The target is a phosphopantetheine-binding protein from Gammaproteobacteria.

Target sequence: LTSVVDRSESDQPQNPAEEILFEILNRLFTNMPIKLDSDFFDDLGGHSLLAAVLISNLRVHTEYSHLTIQNLYQARRVGAIAALM

Starting minibinder sequence: SIKERLKDYAKLMILAFAYERKDSPKAVEEFKNLVEELLNSVPDDVESEDAIEEFESKAAKVKEKVVKKYNQ

This is the structural model for those sequences.
């Protein structure tokens, strides 16, 4: 009666959290396709300094000030990060 | 303030580096010490946002040196 839509390969943000996350990621990774299943580290080339930049930029938005470096390293994928937002 | 943003940034950088290099606690300790040194060198009354980019650039150089020193 209901179906689950798998958006893992989507490059289209569909909510405010995803929109903000994609906006920041596009500034950090200017020549990379970014999808919800993209691994921030293995697929996009993220590393410790870029992780700090990402979290710092997200925390400019007070509604996302709860996000931590631990959250990022555990979630890894863009869609999973957005889900924690 | 700019200095307070740098303090928060430094904490994030150190924690992220610790996750990235969890197999090398000596590298993590040295990175932490050097980043704190960089932070302490920034005037408390700094007002220019250029200081943020400069701090990022210097931190990247510190990371590079530490990784090379402890990378085999």
């Amino acid at each position: 009666l209901t179906s689950v839509v798998d958006r893992s390969e989507s490059d289209q943000p569909q909510n405010p959290a995803e929109e903000i996350l994609f906006e920041i990621l596009n500034r950090l990774f200017t020549n990379m396709p970014i999808k919800l299943d993209s691994d921030f580290f293995d697929d996009l080339g993220g590393h410790s300094l870029l992780a700090a930049v990402l979290i710092s930029n997200l925390r400019v938005h007070t509604e996302y000030s709860h996000l931590t470096i631990q959250n990022l390293y555990q979630a890894r994928r863009v869609g999973a990060i957005a889900a924690l937002m | 303030s700019i200095k307070e943003r740098l303090k928060d940034y430094a904490k994030l950088m150190i924690l992220a580096f610790a996750y990235e290099r969890k197999d090398s606690p000596k590298a993590v300790e040295e990175f932490k010490n050097l980043v704190e040194e960089l932070l302490n060198s920034v005037p408390d009354d700094v007002e220019s946002e250029d200081a943020i980019e400069e701090f990022e650039s210097k931190a990247a150089k510190v990371k590079e040196k530490v990784v090379k020193k402890y990378n085999q």

All structures and effects on binding described here are inferred by computation, not observed in experiments.

## Trial 1: Positions 12 and 19

The double mutation L12V+Y19D scores far below the starting design. In the binder's first helix, Leu12 originally rests against target Ala52, Ile55, Ser56 and Ile69, while Tyr19 covers target Ile69, Gln70 and Tyr73. The variant has no reliable modelled pose. Both mutations remove nonpolar surface, so either could be responsible.

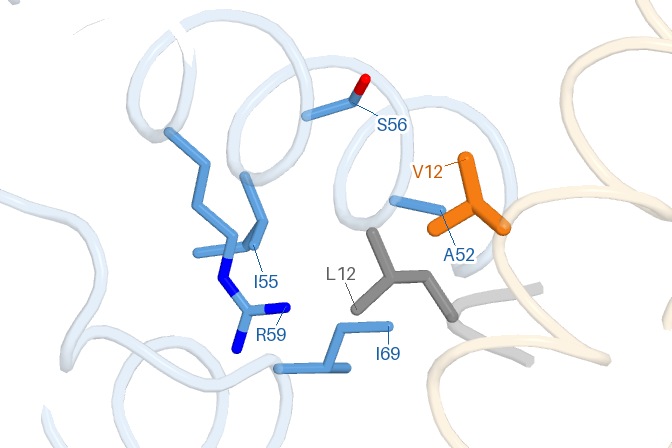
L12V beside target Ala52, Ile55, Ser56 and Ile69, with the old side chain gray, the new one orange and target residues blue. Throughout, dashed lines are the polar contacts of just the one model drawn; the description keeps to bonds found in a majority of the models.

## Trial 2: Positions 9 and 16

With Y9L+A16N, predicted binding is greatly reduced. Binder Tyr9 normally meets target Val53 and Ser56, and binder Ala16 fits against target Ser48 and Ile69, its backbone hydrogen-bonded to target Tyr73. The variant cannot be placed with confidence. A larger, polar asparagine may crowd the alanine's site, although this trial alone cannot separate the two mutations.

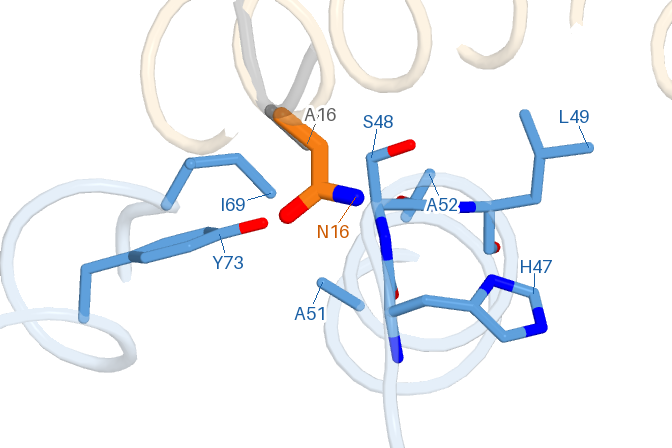
A16N, overlaid on the earlier pose, near target Ser48, Ile69 and Tyr73.

## Trial 3: Position 20

E20F, in helix 1, ranks far worse than the starting design. Binder Glu20 lies against target Ser48 and hydrogen-bonds to both its backbone and its side chain. Phenylalanine can make neither bond, which may explain why no convincing complex emerges.

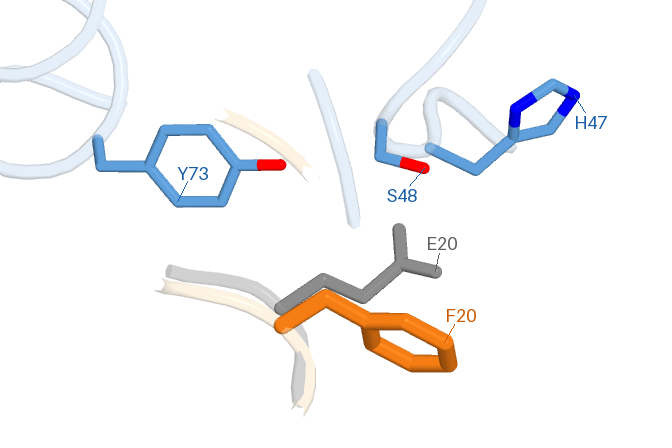
E20F, overlaid on the earlier pose, near target His47, Ser48 and Tyr73.

## Trial 4: Position 20 again

E20Y is expected to reduce affinity sharply. Tyrosine offers a hydroxyl group, yet the pose is again uncertain. A hydroxyl on a bulky ring apparently cannot replace the carboxylate that engages target Ser48.

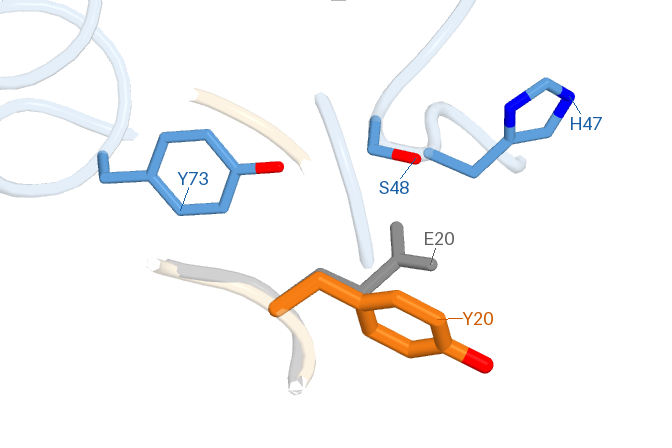
E20Y, overlaid on the earlier pose, near target His47, Ser48 and Tyr73.

## Trial 5: Position 59

A59E makes the design much less likely to bind, by the model. Ala59, in the binder's third helix, only grazes target Leu49, but the variant has no dependable pose. A longer, charged side chain may be poorly accommodated beside that leucine.

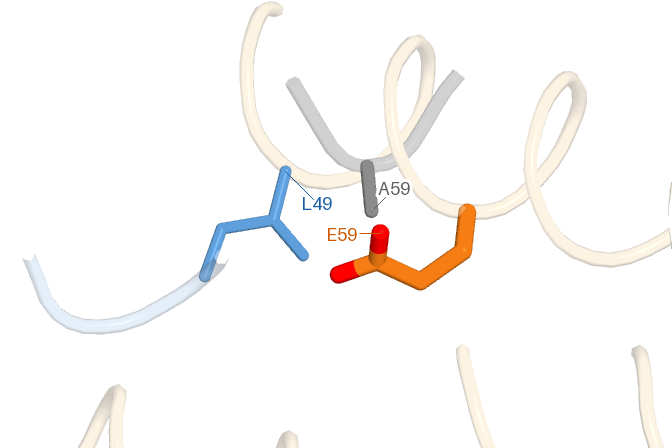
A59E beside target Leu49.

## Trial 6: Position 31

F31Y, in helix 2, scores far below the starting design. Both the old and new rings merely brush target Leu49, so the contacts do not explain the loss. The starting design remains the current lead.

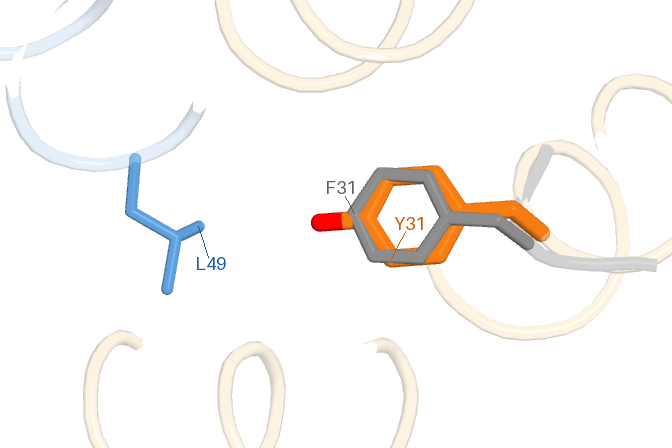
F31Y beside target Leu49.

## Trial 7: Position 9

With Y9L alone, predicted binding is improved, and the variant becomes the current lead. Where tyrosine touched target Val53 and Ser56, leucine meets Ala52 and Val53, and binder Glu56 also gains contact with that valine. A compact aliphatic side chain seems to suit this nonpolar patch. The result points to A16N as the likely source of the loss in trial 2.

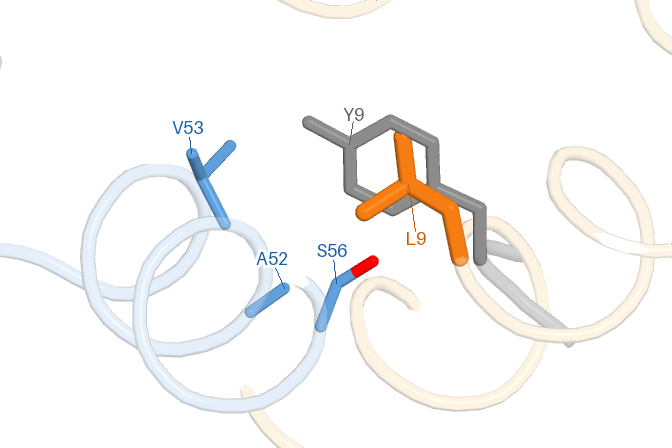
Y9L among target Ala52, Val53 and Ser56.

## Trial 8: Positions 15 and 56

L15I+E56Y is expected to enhance affinity, and both mutations join Y9L in the current lead. Binder Ile15 keeps the leucine's contact with target Ile69. In helix 3, binder Tyr56 spans target Leu49 and Val53, whereas glutamate reached only Val53. Covering these hydrophobic residues with a ring is a plausible benefit, but neither mutation is tested alone.

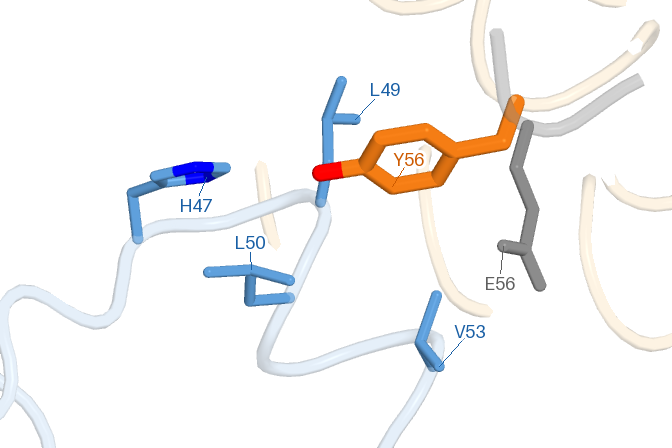
E56Y near target His47, Leu49, Leu50 and Val53.

## Trial 9: Positions 12 and 56

L12V+Y56E ranks far worse than the current lead. Binder Val12 retains target Ala52, Ile55 and Ile69 but no longer reaches target Ser56. Restoring glutamate at binder position 56 gives up target Leu49. Packing thins in two places, and both may contribute.

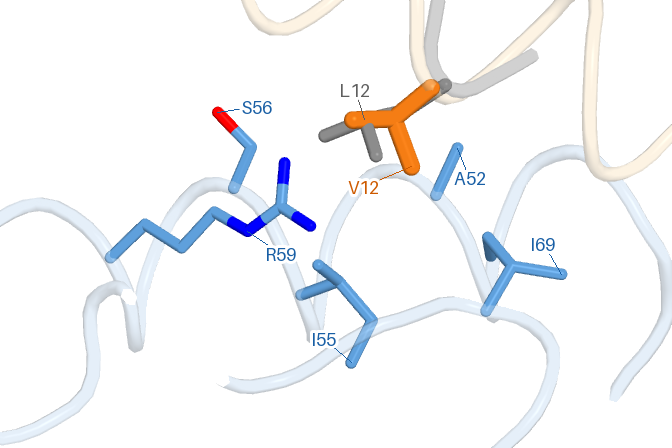
L12V among target Ala52, Ile55, Ser56 and Ile69.

## Trial 10: Position 16

A16W greatly reduces predicted binding. The binder's alanine sits close against target Ser48 and Ile69, and with tryptophan there is no trustworthy pose. The large indole probably keeps helix 1 from settling onto the target.

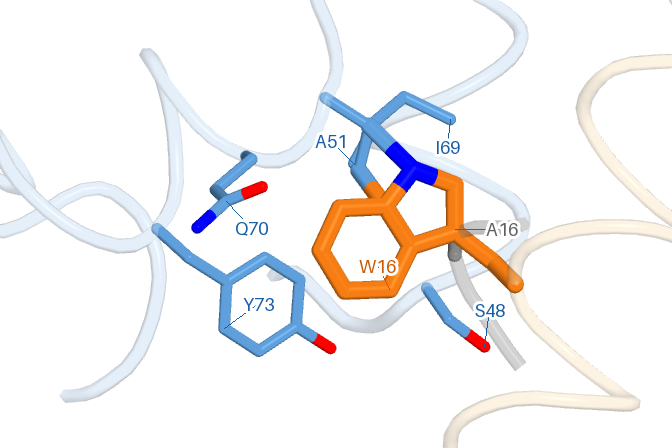
A16W near target Ser48, Ala51, Ile69 and Tyr73.

## Trial 11: Position 65

K65R scores about level with the current lead and is not kept. Neither side chain at this helix 3 position makes persistent contact with the target, and the positive charge is preserved, so little change is unsurprising.

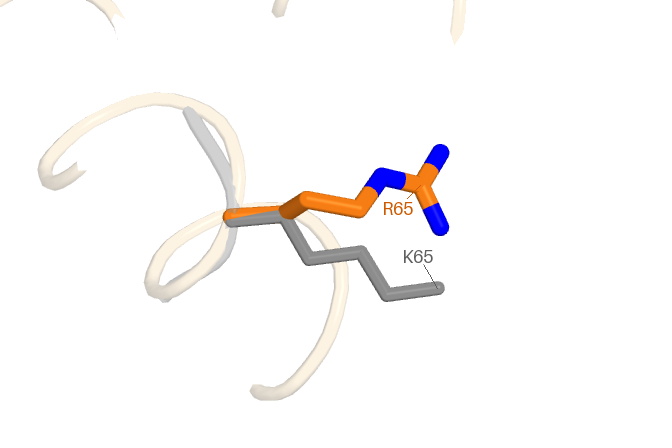
K65R, with no target residue close enough to be drawn.

## Trial 12: Positions 19 and 63

Y19H+K63R leaves predicted binding essentially unchanged, and the current lead stands. Binder His19 still covers target Ile69, Gln70 and Tyr73 but lacks the hydrogen bond to Gln70 that Tyr19 makes in the current lead. Binder Arg63, like lysine, hydrogen-bonds to target Ser48 and leans on Leu49, and it also reaches target His47. Elsewhere, binder Phe17 and Phe31 gain packing against target Ser48 and Leu49, respectively. The gains and loss may cancel, or each may matter little.

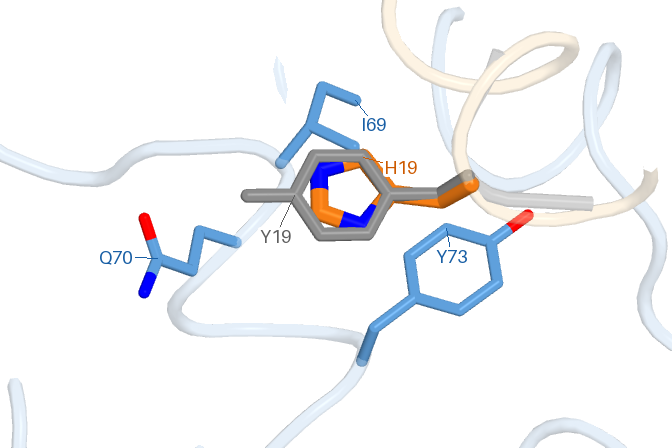
Y19H beside target Ile69, Gln70 and Tyr73.

## Trial 13: Position 31

F31M ranks about the same as the current lead and is set aside. Methionine, like phenylalanine, only skims target Leu49. Read alongside F31Y, this suggests that the site accepts a nonpolar replacement more readily than an added hydroxyl, perhaps because of packing within the binder.

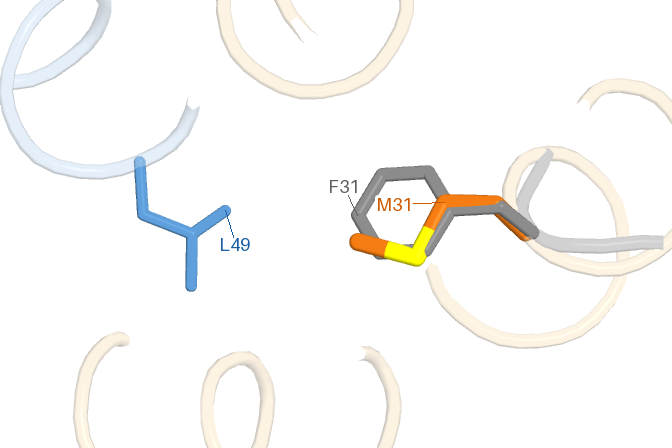
F31M beside target Leu49.

## Trial 14: Positions 13 and 16

By the model, M13F+A16Y is far less likely to bind. In the current lead, Met13 of helix 1 lies on target Leu49 and Ala52; the variant yields no reliable complex. Tyrosine probably overfills the space by target Ser48 and Ile69, as tryptophan seemed to, leaving the effect of M13F unknown.

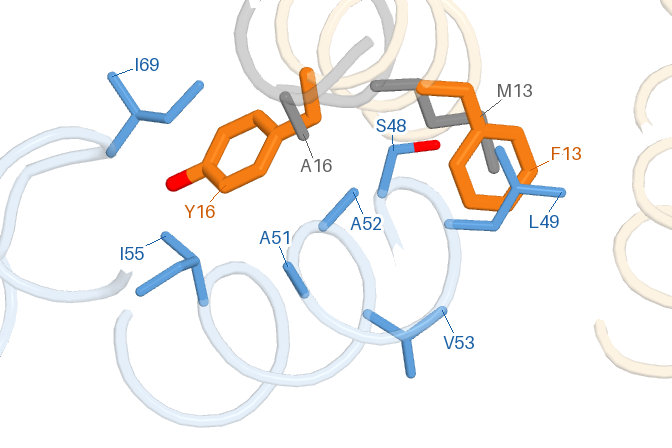
M13F+A16Y near target Ser48, Leu49, Ala52 and Ile69.

## Trial 15: Positions 12 and 16

L12K+A16R scores far below the current lead. Two nonpolar binder residues that share target Ile69 become long and positively charged, and the pose becomes uncertain. Crowding and the cost of burying charge are both reasonable explanations.

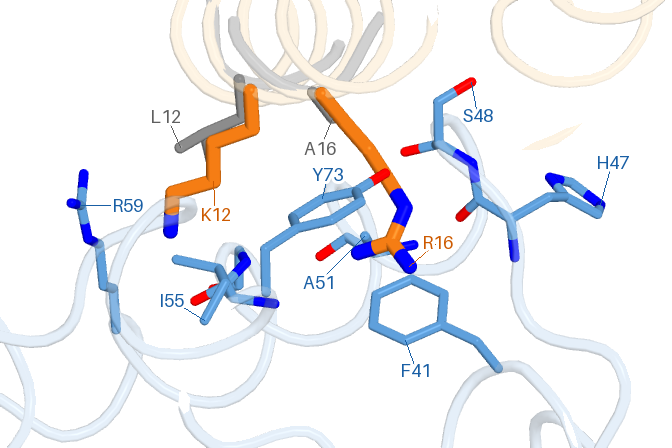
L12K+A16R, overlaid on the earlier pose, near target Ser48, Ile55, Arg59 and Tyr73.

## Trial 16: Positions 13 and 20

M13W+E20L is expected to reduce affinity substantially. Binder Trp13 keeps target Leu49 and trades Ala52 for packing and a hydrogen bond with Ser48. Binder Leu20 loses the glutamate's bonds to that serine and touches target Tyr73 instead, against which binder Ala16 now also packs. Meanwhile, binder Leu12 and Tyr19 lose target Ile69, and binder Tyr56 loses target Leu49. The interface appears to shift, with the new contacts failing to repay the losses.

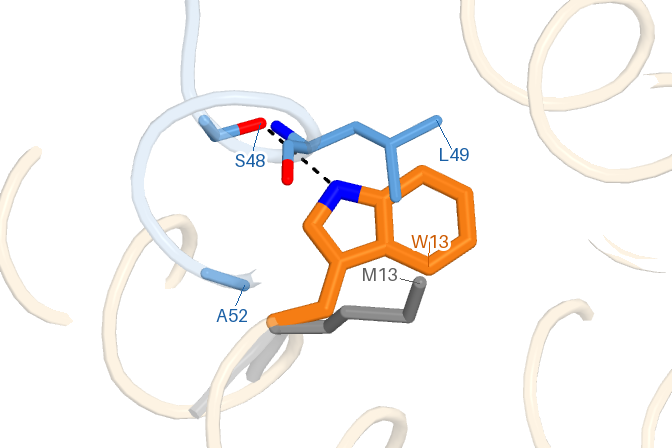
M13W beside target Ser48, Leu49 and Ala52.

## Trial 17: Positions 15 and 19

After I15K+Y19F, predicted binding is about unchanged, so neither mutation is adopted. Binder Lys15 still touches target Ile69, presumably through its hydrocarbon stem. Binder Phe19 keeps target Ile69, Gln70 and Tyr73 without the hydrogen bond to Gln70, suggesting that the ring matters more than the hydroxyl.

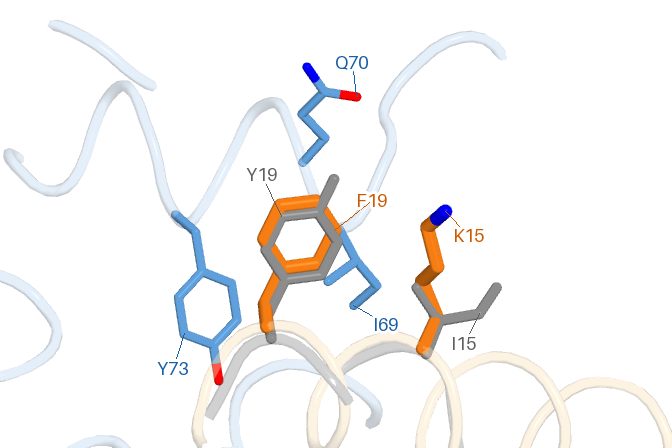
I15K+Y19F near target Ile69, Gln70 and Tyr73.

## Trial 18: Positions 12 and 16

L12G+A16L ranks far worse than the current lead. No bound arrangement is predicted with confidence. Glycine removes the side chain that covered target Ala52, Ile55, Ser56 and Ile69 and may weaken the helix, while leucine adds bulk beside target Ser48. Either change could account for the result.

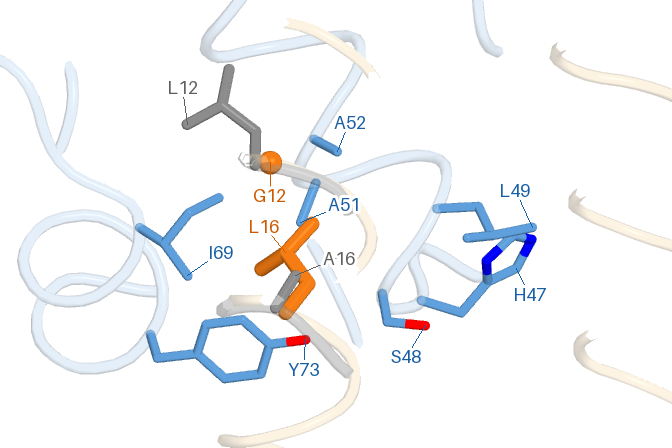
L12G+A16L, overlaid on the earlier pose, near target Ser48, Ala52, Ile69 and Tyr73.

## Trial 19: Position 19

Y19N scores below the current lead. Binder Asn19 touches only target Tyr73, giving up Ile69 and Gln70 along with the hydrogen bond. Since the histidine and phenylalanine variants hold level without that bond, lost ring packing is the likelier cause.

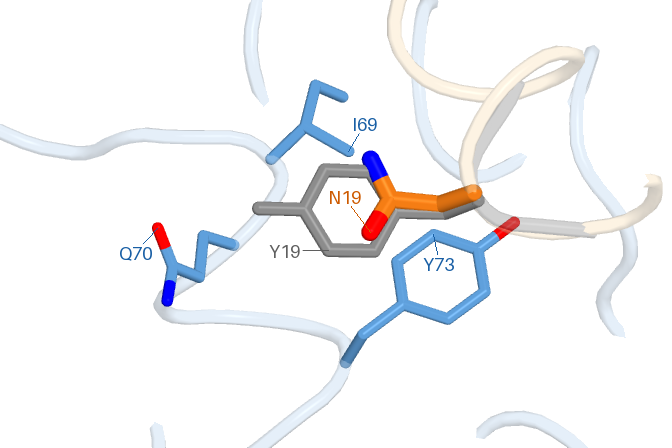
Y19N beside target Ile69, Gln70 and Tyr73.

## The resulting design

The best design is that of trial 8, carrying Y9L+L15I+E56Y. It ranks far better than the starting design, and its interface is predicted with confidence.

Final sequence: SIKERLKDLAKLMIIAFAYERKDSPKAVEEFKNLVEELLNSVPDDVESEDAIEEFYSKAAKVKEKVVKKYNQ

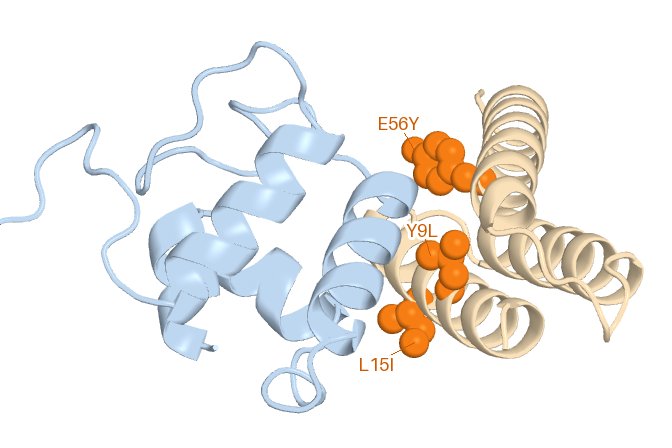
The whole final complex, with the target pale blue, the binder pale orange and the side chains changed by Y9L+L15I+E56Y as orange spheres.

The predictions favor a binder whose first helix lays a nonpolar face across target Leu49, Ala52, Val53, Ile55 and Ile69. On the binder, this means leucine over tyrosine at position 9, a small alanine at 16 and an aromatic ring at 19, with position 15 apparently more permissive. Binder Leu12 and Met13 are best retained, although their replacements are tested only alongside other mutations. From helix 3, Tyr56 extends the cover over target Leu49 and Val53.

The favored polar anchor is target Ser48, held by the carboxylate of binder Glu20 and by binder Lys63, for which arginine seems able to stand in. The predictions argue against enlarging binder position 16, putting aromatic or nonpolar residues at 20, shortening or charging 12, and removing the ring at 19. They also disfavor glutamate at binder position 59 and tyrosine at 31, even though these sites scarcely reach the target.